Redesigning a nanobody against a Dialister helix bundle

The target, a four helix bundle protein from Dialister: MSDYRNLKVWHKSRQVTRQVYLLCQNLPDYEKFGLRSQMQRAAVSVSSNITEGSERYHYKEFIHFLEFAKASSSELENQLILCKDLNFFTYEQIKPTLELNSEVRQMINGLIRYLRQRTAEEKN

The starting binder, a nanobody of 121 residues: QVQLVESGGGLVQAGDSLRLSCAASGLTSSNFALGWFRQAPGREREFVASIDWSEGTTYGTDSVKGRFAISRDNAKNTMYLQMNSLKPEDTAVYYCAALWDDSRGQITGYWGQGTQVTVSS

Co-folded model of the target and the binder:
């Protein structure tokens, strides 16, 4: 497998993590163990799952971890929207992070499609 | 120890420009992000713009796009916010914030003391 440090999706996912942590500095202290911690864990999980999947020997296993990364990205999206719903942030304040996270999810989908195609070609 | 020092605020007239600086000291790695937040009287603190230091990518809210530009000086660990075409609604205390990855791999957030920007009509 290729070195995960060469994956654009991995670099982009780390940008998401840094932006989430920066934004979370502005959450109320009473959310320290609530939304703040949940968002931070979800963001870290995206890059962590990309990394772990990239270390797997078989493409099928890599795809499995990429699905977990995609799920974590969707969880983060929900939590950002909840921050808007609870009036912790406005849509304008979370929009840049939402767009960055959406870009990462699209890159994950593209990588999954690529890997599935490679697996199907090998069977043929 | 990480310290953030904002400067460049002041009183200006609508249409004027200002350049804010945030000097970050005590940073020992390039894995950080710096951002600008602002808080107008009677309002919640809001995100304005940020820069991911390791990748150099910048982000800003739609309300300031086209008018504000964020940039950096890597040698000085200094972030700038160039504010053009200032409007009275830009009046606020502007805060620098940092997300820092210390030498032990722990992620810590920091706030500056803020610099006042006042835009008169």
């Amino acid at each position: 497998m290729s070195d995960y440090r060469n994956l654009k999706v991995w670099h982009k996912s780390r940008q998401v993590t840094r932006q989430v942590y920066l934004l979370c500095q502005n959450l109320p202290d009473y959310e320290k163990f609530g939304l703040r911690s949940q968002m931070q864990r979800a963001a870290v999980s995206v890059s962590s799952n990309i990394t772990e999947g990239s270390e797997r020997y078989h493409y099928k296993e890599f795809i499995h971890f990429l699905e977990f990364a995609k799920a974590s990205s969707s969880e983060l999206e929900n939590q950002l929207i909840l921050c808007k719903d609870l009036n912790f942030f406005t849509y304008e304040q979370i929009k840049p992070t939402l767009e960055l996270n959406s870009e990462v999810r699209q890159m994950i989908n593209g990588l999954i499609r690529y890997l599935r195609q490679r697996t199907a070609e090998e069977k043929n | 120890q990480v310290q953030l020092v904002e400067s460049g605020g002041g009183l200006v007239q609508a249409g004027d420009s200002l350049r804010l600086s945030c000097a970050a000291s005590g940073l020992t790695s390039s894995n950080f992000a710096l951002g600008w937040f602002r808080q107008a009287p009677g309002r919640e603190r809001e995100f304005v713009a940020s820069i991911d230091w390791s990748e150099g990518t910048t982000y800003g809210t739609d309300s300031v796009k086209g008018r504000f530009a964020i940039s950096r000086d890597n040698a000085k660990n200094t972030m700038y916010l160039q504010m053009n075409s200032l409007k009275p609604e830009d009046t606020a205390v502007y805060y620098c914030a940092a997300l820092w990855d210390d030498s032990r791999g722990q992620i810590t957030g920091y706030w500056g003391q803020g610099t006042q920007v006042t835009v008169s009509s």

The site is a helical face of the target. The binder's CDR2 loop meets target Q15, R18 and Q19 and reaches P96 and L100, while CDR3 lies against target R18, Y21 and Q25. The framework joins in, with binder F37 and F47 resting on target L22 and L23. Numbering runs sequentially along each chain, with no antibody scheme.

All structures and binding effects here are computed, not measured. Each trial makes one change to the baseline, the best design so far.

N31L would impair recognition of the target. True?

Result: True, recognition is predicted to suffer. Binder N31, in CDR1, only grazes target R14. With leucine there, the complex has no reliable pose, so the cause is unclear.

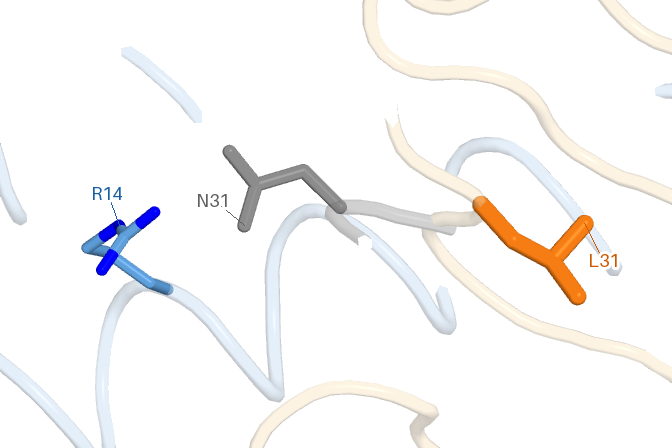
N31L laid onto the baseline pose near target R14, with the old side chain gray, the new one orange and target residues blue. Only one of the repeated predictions is pictured each time, with dashes for its possible hydrogen bonds; the text goes by what most predictions agree on, which may be fewer bonds.

Does G109D give better affinity than the baseline has?

Result: No, predicted affinity is poorer. Binder G109, in CDR3, brushes target Q25, and the aspartate variant yields no dependable pose. Glycine takes little room and allows unusual backbone angles, and either property may matter here.

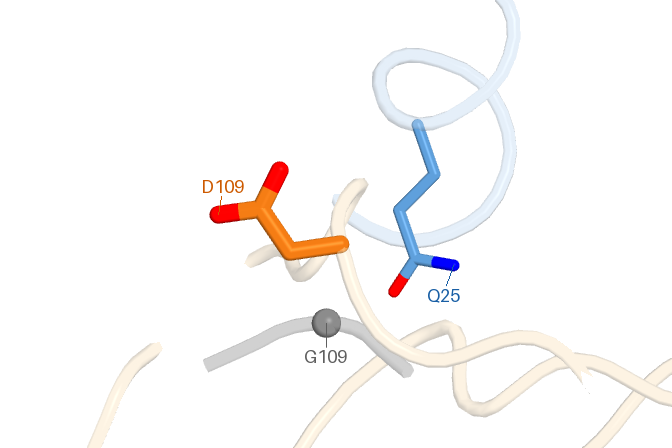
G109D laid onto the baseline pose, with target Q25.

What does N31P do to binding strength?

Result: Predicted binding weakens. As with leucine, a residue that skims target R14 is replaced and the pose becomes uncertain. Proline could strain the loop, but the contacts offer no explanation.

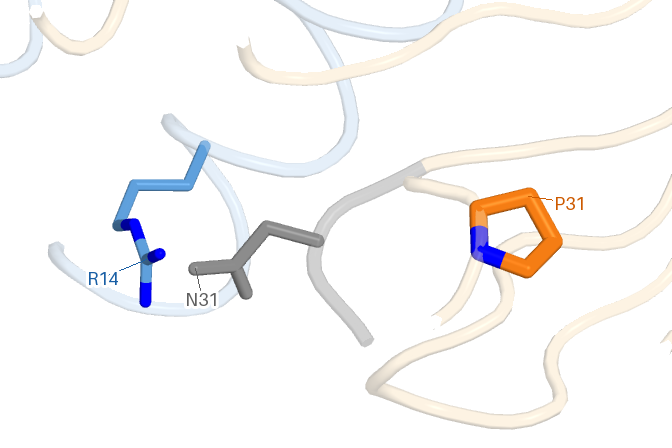
N31P laid onto the baseline pose, with target R14.

Does the Y59K variant bind less or more avidly than the baseline?

Result: Less avidly, by prediction. Binder Y59, in CDR2, lies against target Q19, P96 and L100, and the lysine variant has no trustworthy pose. A broad ring probably covers this largely nonpolar patch better than a thin, charged chain can.

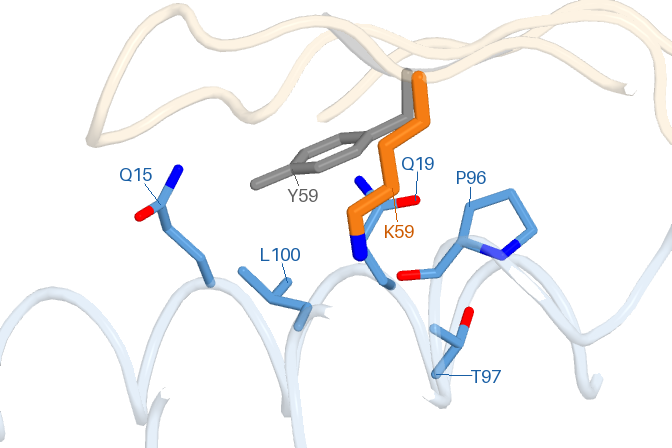
Y59K laid onto the baseline pose, with target Q15, Q19, P96, T97 and L100.

Is Y110K worth pursuing for binding?

Result: Yes, it is predicted to bind better and becomes the baseline. Binder Y110, in CDR3, makes a backbone hydrogen bond to target Q25, whereas the lysine holds no lasting contact. The pose shifts: binder A33 meets target R18, binder F37 trades target N26 for Q25, and the backbone bond to N26 passes from binder R45 to F47. Any benefit therefore seems indirect.

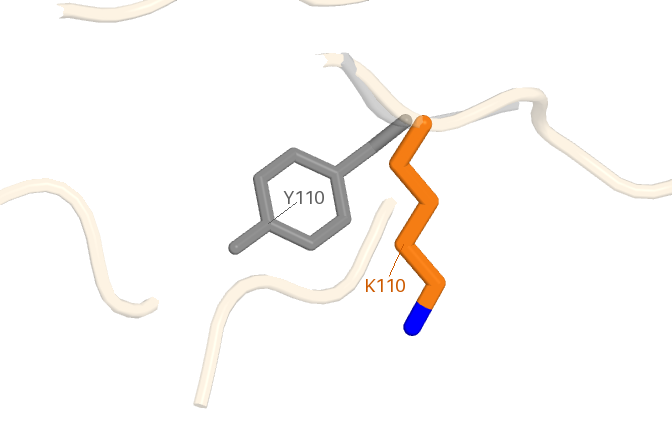
Y110K with the old binder laid onto the new pose, and no target residue close enough to draw.

Is the I107F variant predicted to be the better binder?

Result: Yes, predicted far better, and it is the new baseline. Binder I107, in CDR3, sits against target T17 and Y21. Phenylalanine keeps those and adds target R18 and V44, suggesting that the ring fills a space isoleucine leaves partly empty. Binder F37 and R45 also return to target N26, though binder T61 loses a hydrogen bond to target Q93.

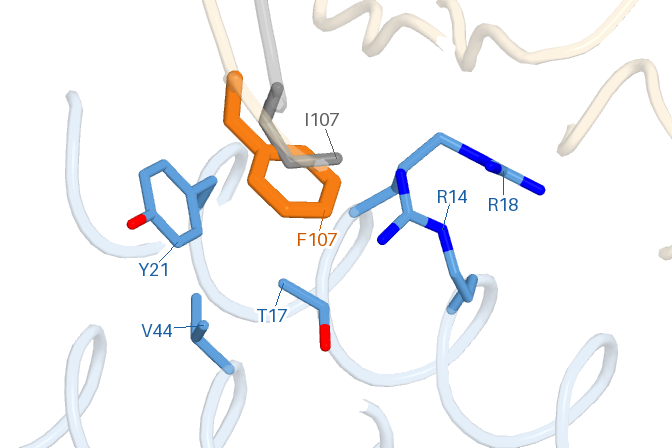
I107F with target R14, T17, R18, Y21 and V44.

G109N would impair recognition of the target. True?

Result: True, and the predicted loss is large. The glycine's light touch on target Q25 disappears. Binder G105 gains a backbone bond to target R14, but hydrogen bonds from binder R45 to target N26 and binder E55 to target Q15 go. Asparagine is uncharged, so the shared problem with aspartate is probably the loss of glycine.

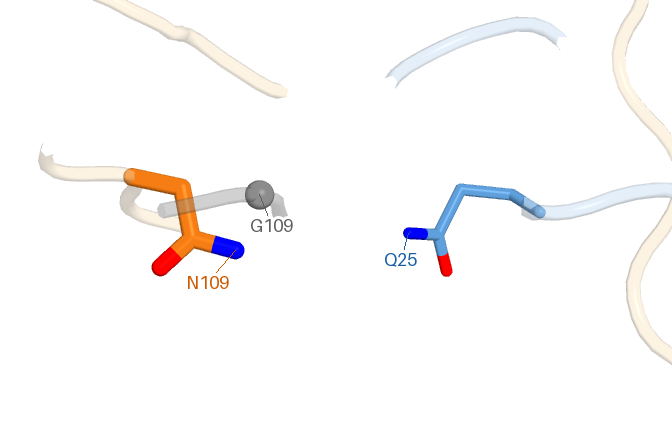
G109N with target Q25.

Does F32L give better affinity than the baseline has?

Result: No, computed affinity is much poorer. Either residue at this CDR1 position scarcely reaches target R18. Binder N31 picks up a hydrogen bond to R18, but binder S54 loses its own, and binder E55 loses its polar links to target K12 and Q15. The ring may help hold the neighboring CDR2 in place.

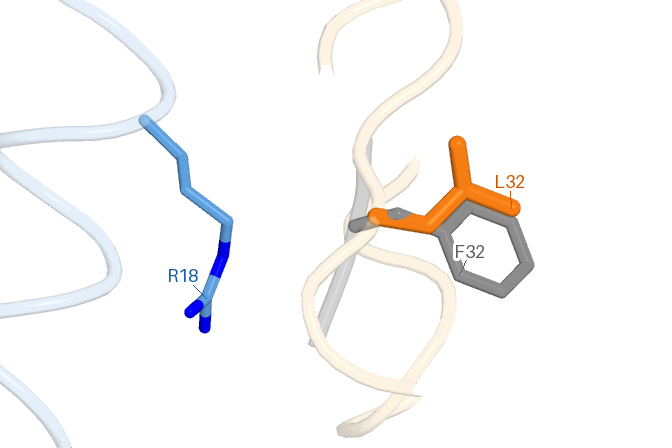
F32L with target R18.

What does N31Y do to binding strength?

Result: Predicted strength is about the same, so the baseline stays. Binder N31 now skims target R18, and tyrosine only brushes that residue and target H11. A backbone bond from binder D102 to target R14 is lost at no evident cost.

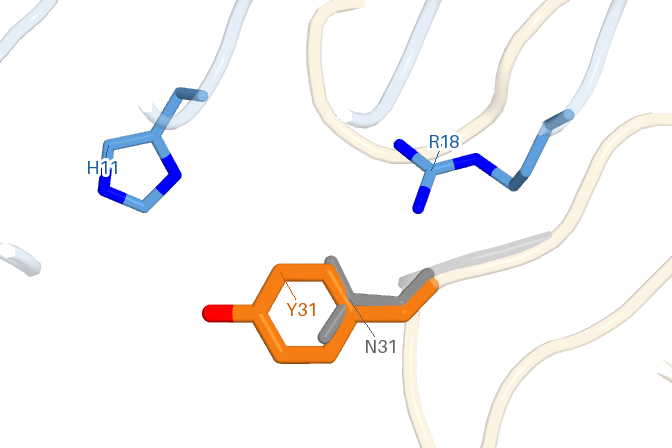
N31Y with target H11 and R18.

Does the F32D variant bind less or more avidly than the baseline?

Result: Far less avidly, according to the prediction. An acid near target R18 might seem attractive, but the complex has no reliable pose. Together with F32L, this suggests that the ring supports the binder's own structure.

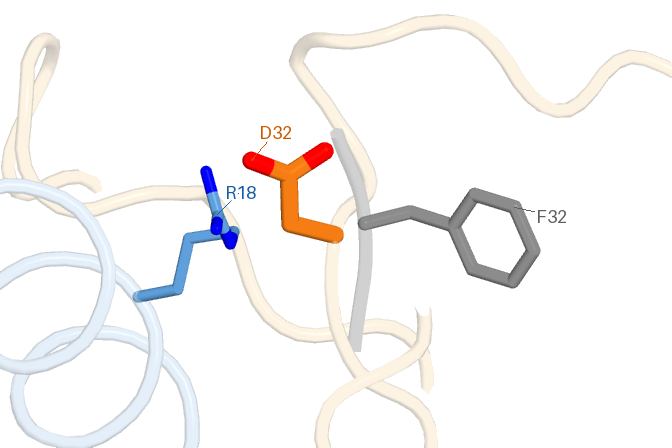
F32D laid onto the baseline pose, with target R18.

Is D101S worth pursuing for binding?

Result: No, it is predicted to bind much worse. Binder D101, in CDR3, forms salt bridges with target R14 and R18. Serine, short and neutral, merely grazes R14, and binder D102 loses its backbone bond to that arginine. These positive side chains appear to need a negative partner.

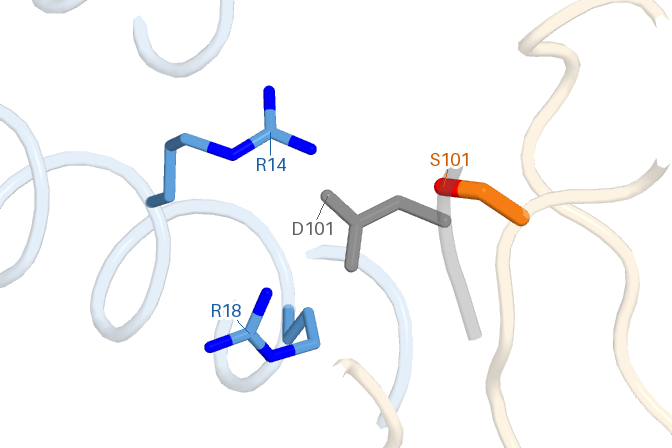
D101S with target R14 and R18.

Is the A97L variant predicted to be the better binder?

Result: No, predicted worse. At this position, at the base of the binder's CDR3, leucine touches target L22 and Q25 as lightly as alanine does. Binder F37 and R45 lose contacts with target N26, and binder F47 bonds to it instead. The added bulk may nudge the framework aside without improving packing.

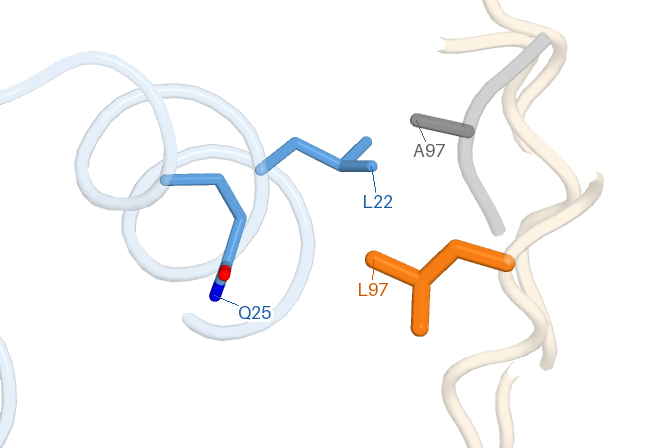
A97L with target L22 and Q25.

D101E would impair recognition of the target. True?

Result: Not true; recognition is predicted to improve, and this becomes the baseline. Glutamate keeps the salt bridges to target R14 and R18. Binder F47 gains contact with target Q93 and binder W111 with target N26, while the backbone bond from binder D102 to R14 goes. The longer acid may reach the arginines while letting the framework sit more snugly.

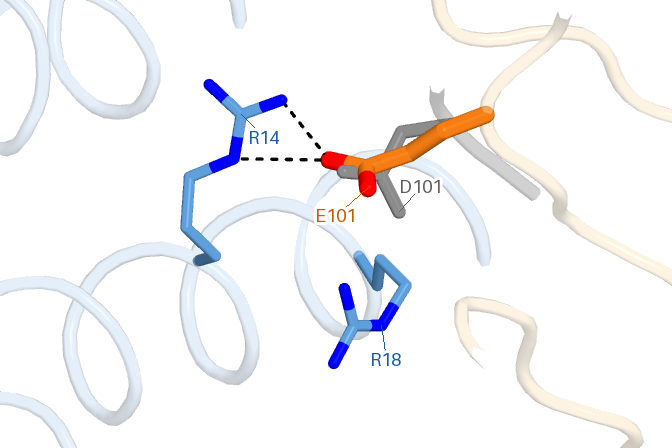
D101E with target R14 and R18.

Does N31D give better affinity than the baseline has?

Result: No, predicted affinity is about equal, and the change is dropped. Like asparagine, the binder's new aspartate only skims target R18, so its charge forms no salt bridge.

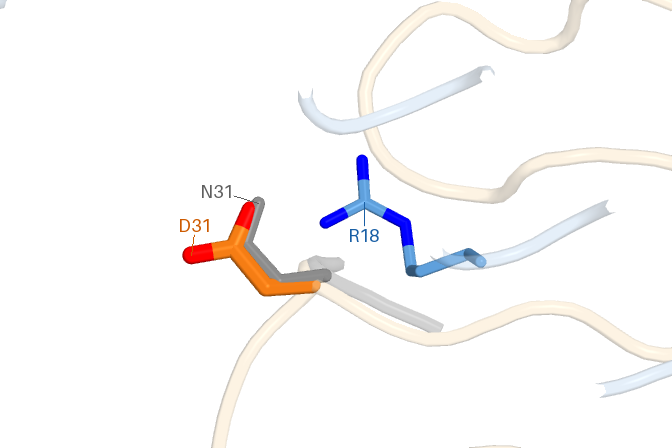
N31D with target R18.

What does F107L do to binding strength?

Result: Predicted binding weakens. Of the phenylalanine's partners, target T17, R18, Y21 and V44, leucine retains just Y21. Binder K110 also loses the backbone bond to target Q25 that it has regained by this stage. As with isoleucine, being hydrophobic seems insufficient without the ring's reach.

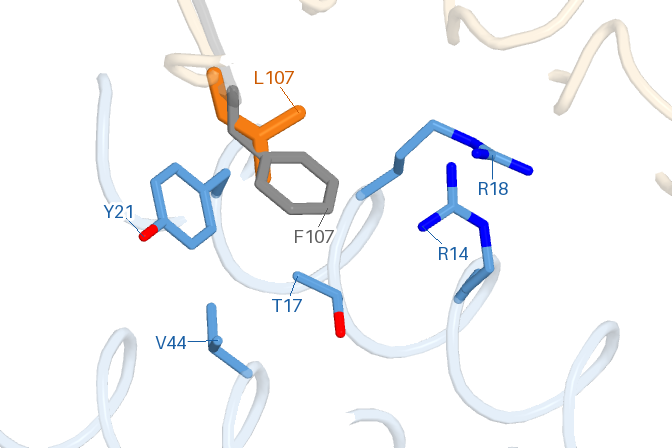
F107L with target R14, T17, R18, Y21 and V44.

Does the Q106E variant bind less or more avidly than the baseline?

Result: About equally, by prediction, so the baseline stands. Neither residue at this CDR3 position keeps contact with the target, which probably leaves the new charge without a partner.

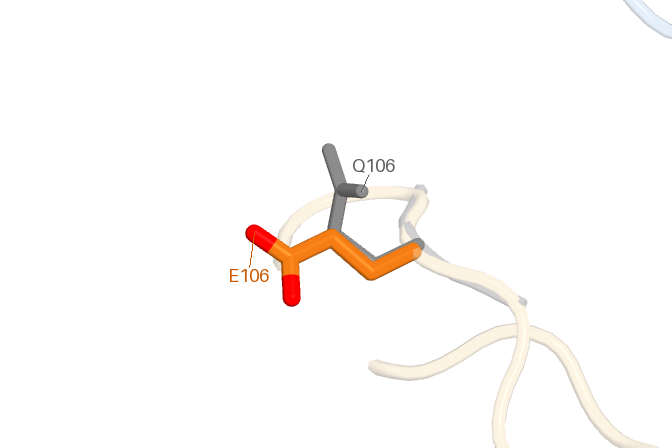
Q106E, with no target residue close enough to draw.

Is K110I worth pursuing for binding?

Result: Not for binding, which is predicted to be essentially unchanged, so lysine stays. Both binder residues bond to target Q25 through the backbone. The earlier gain from Y110K may thus owe more to removing tyrosine than to adding charge.

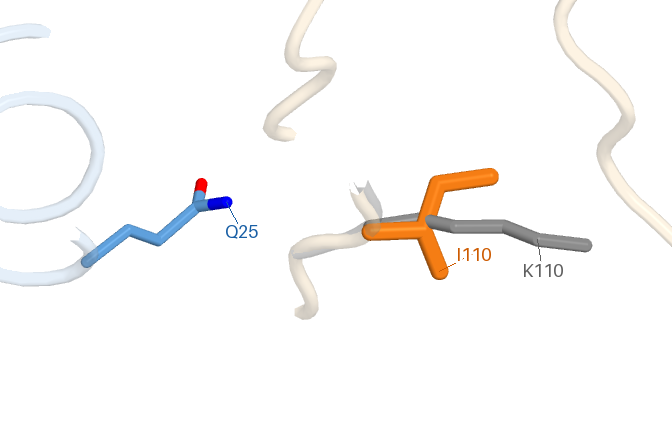
K110I with target Q25.

The best design carries D101E/I107F/Y110K. Its modelled interface is confident, and it is predicted to bind far better than the starting nanobody.

The final sequence: QVQLVESGGGLVQAGDSLRLSCAASGLTSSNFALGWFRQAPGREREFVASIDWSEGTTYGTDSVKGRFAISRDNAKNTMYLQMNSLKPEDTAVYYCAALWEDSRGQFTGKWGQGTQVTVSS

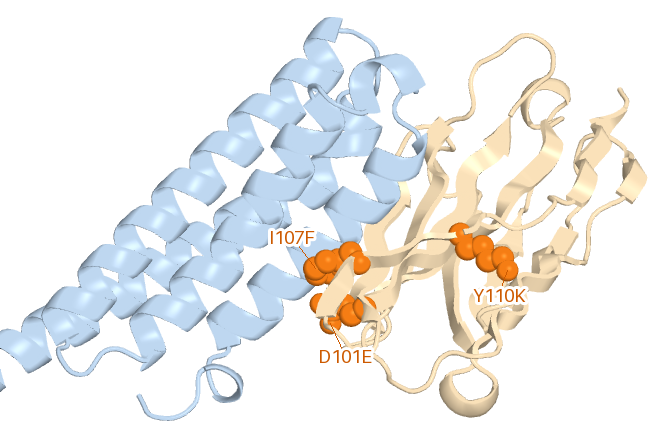
The final complex, with the target pale blue, the binder pale orange and the side chains that differ from the start as orange spheres.

The predictions favor an aromatic ring at binder 107, spanning target T17, R18, Y21 and V44, and an acid at binder 101, preferably glutamate, facing target R14 and R18. They also favor keeping tyrosine at binder 59, over target Q19, P96 and L100. At binder 110, lysine outperforms tyrosine and isoleucine matches lysine. The rest of the modelled interface is untested by these changes: binder S50, D52, S54 and E55 supply polar partners for target K12, Q15, R18 and Q19, while binder F37, R45, F47, L99 and W111 cover the stretch from target Y21 to N26.

The predictions argue against replacing binder F32 or G109 and against enlarging binder A97, even though these residues hardly touch the target. Leucine and proline at binder 31 fare poorly in the starting design, while tyrosine and aspartate there, like glutamate at binder 106, add nothing to later ones. Extra bulk or charge seems to help where it meets a matching patch on the target.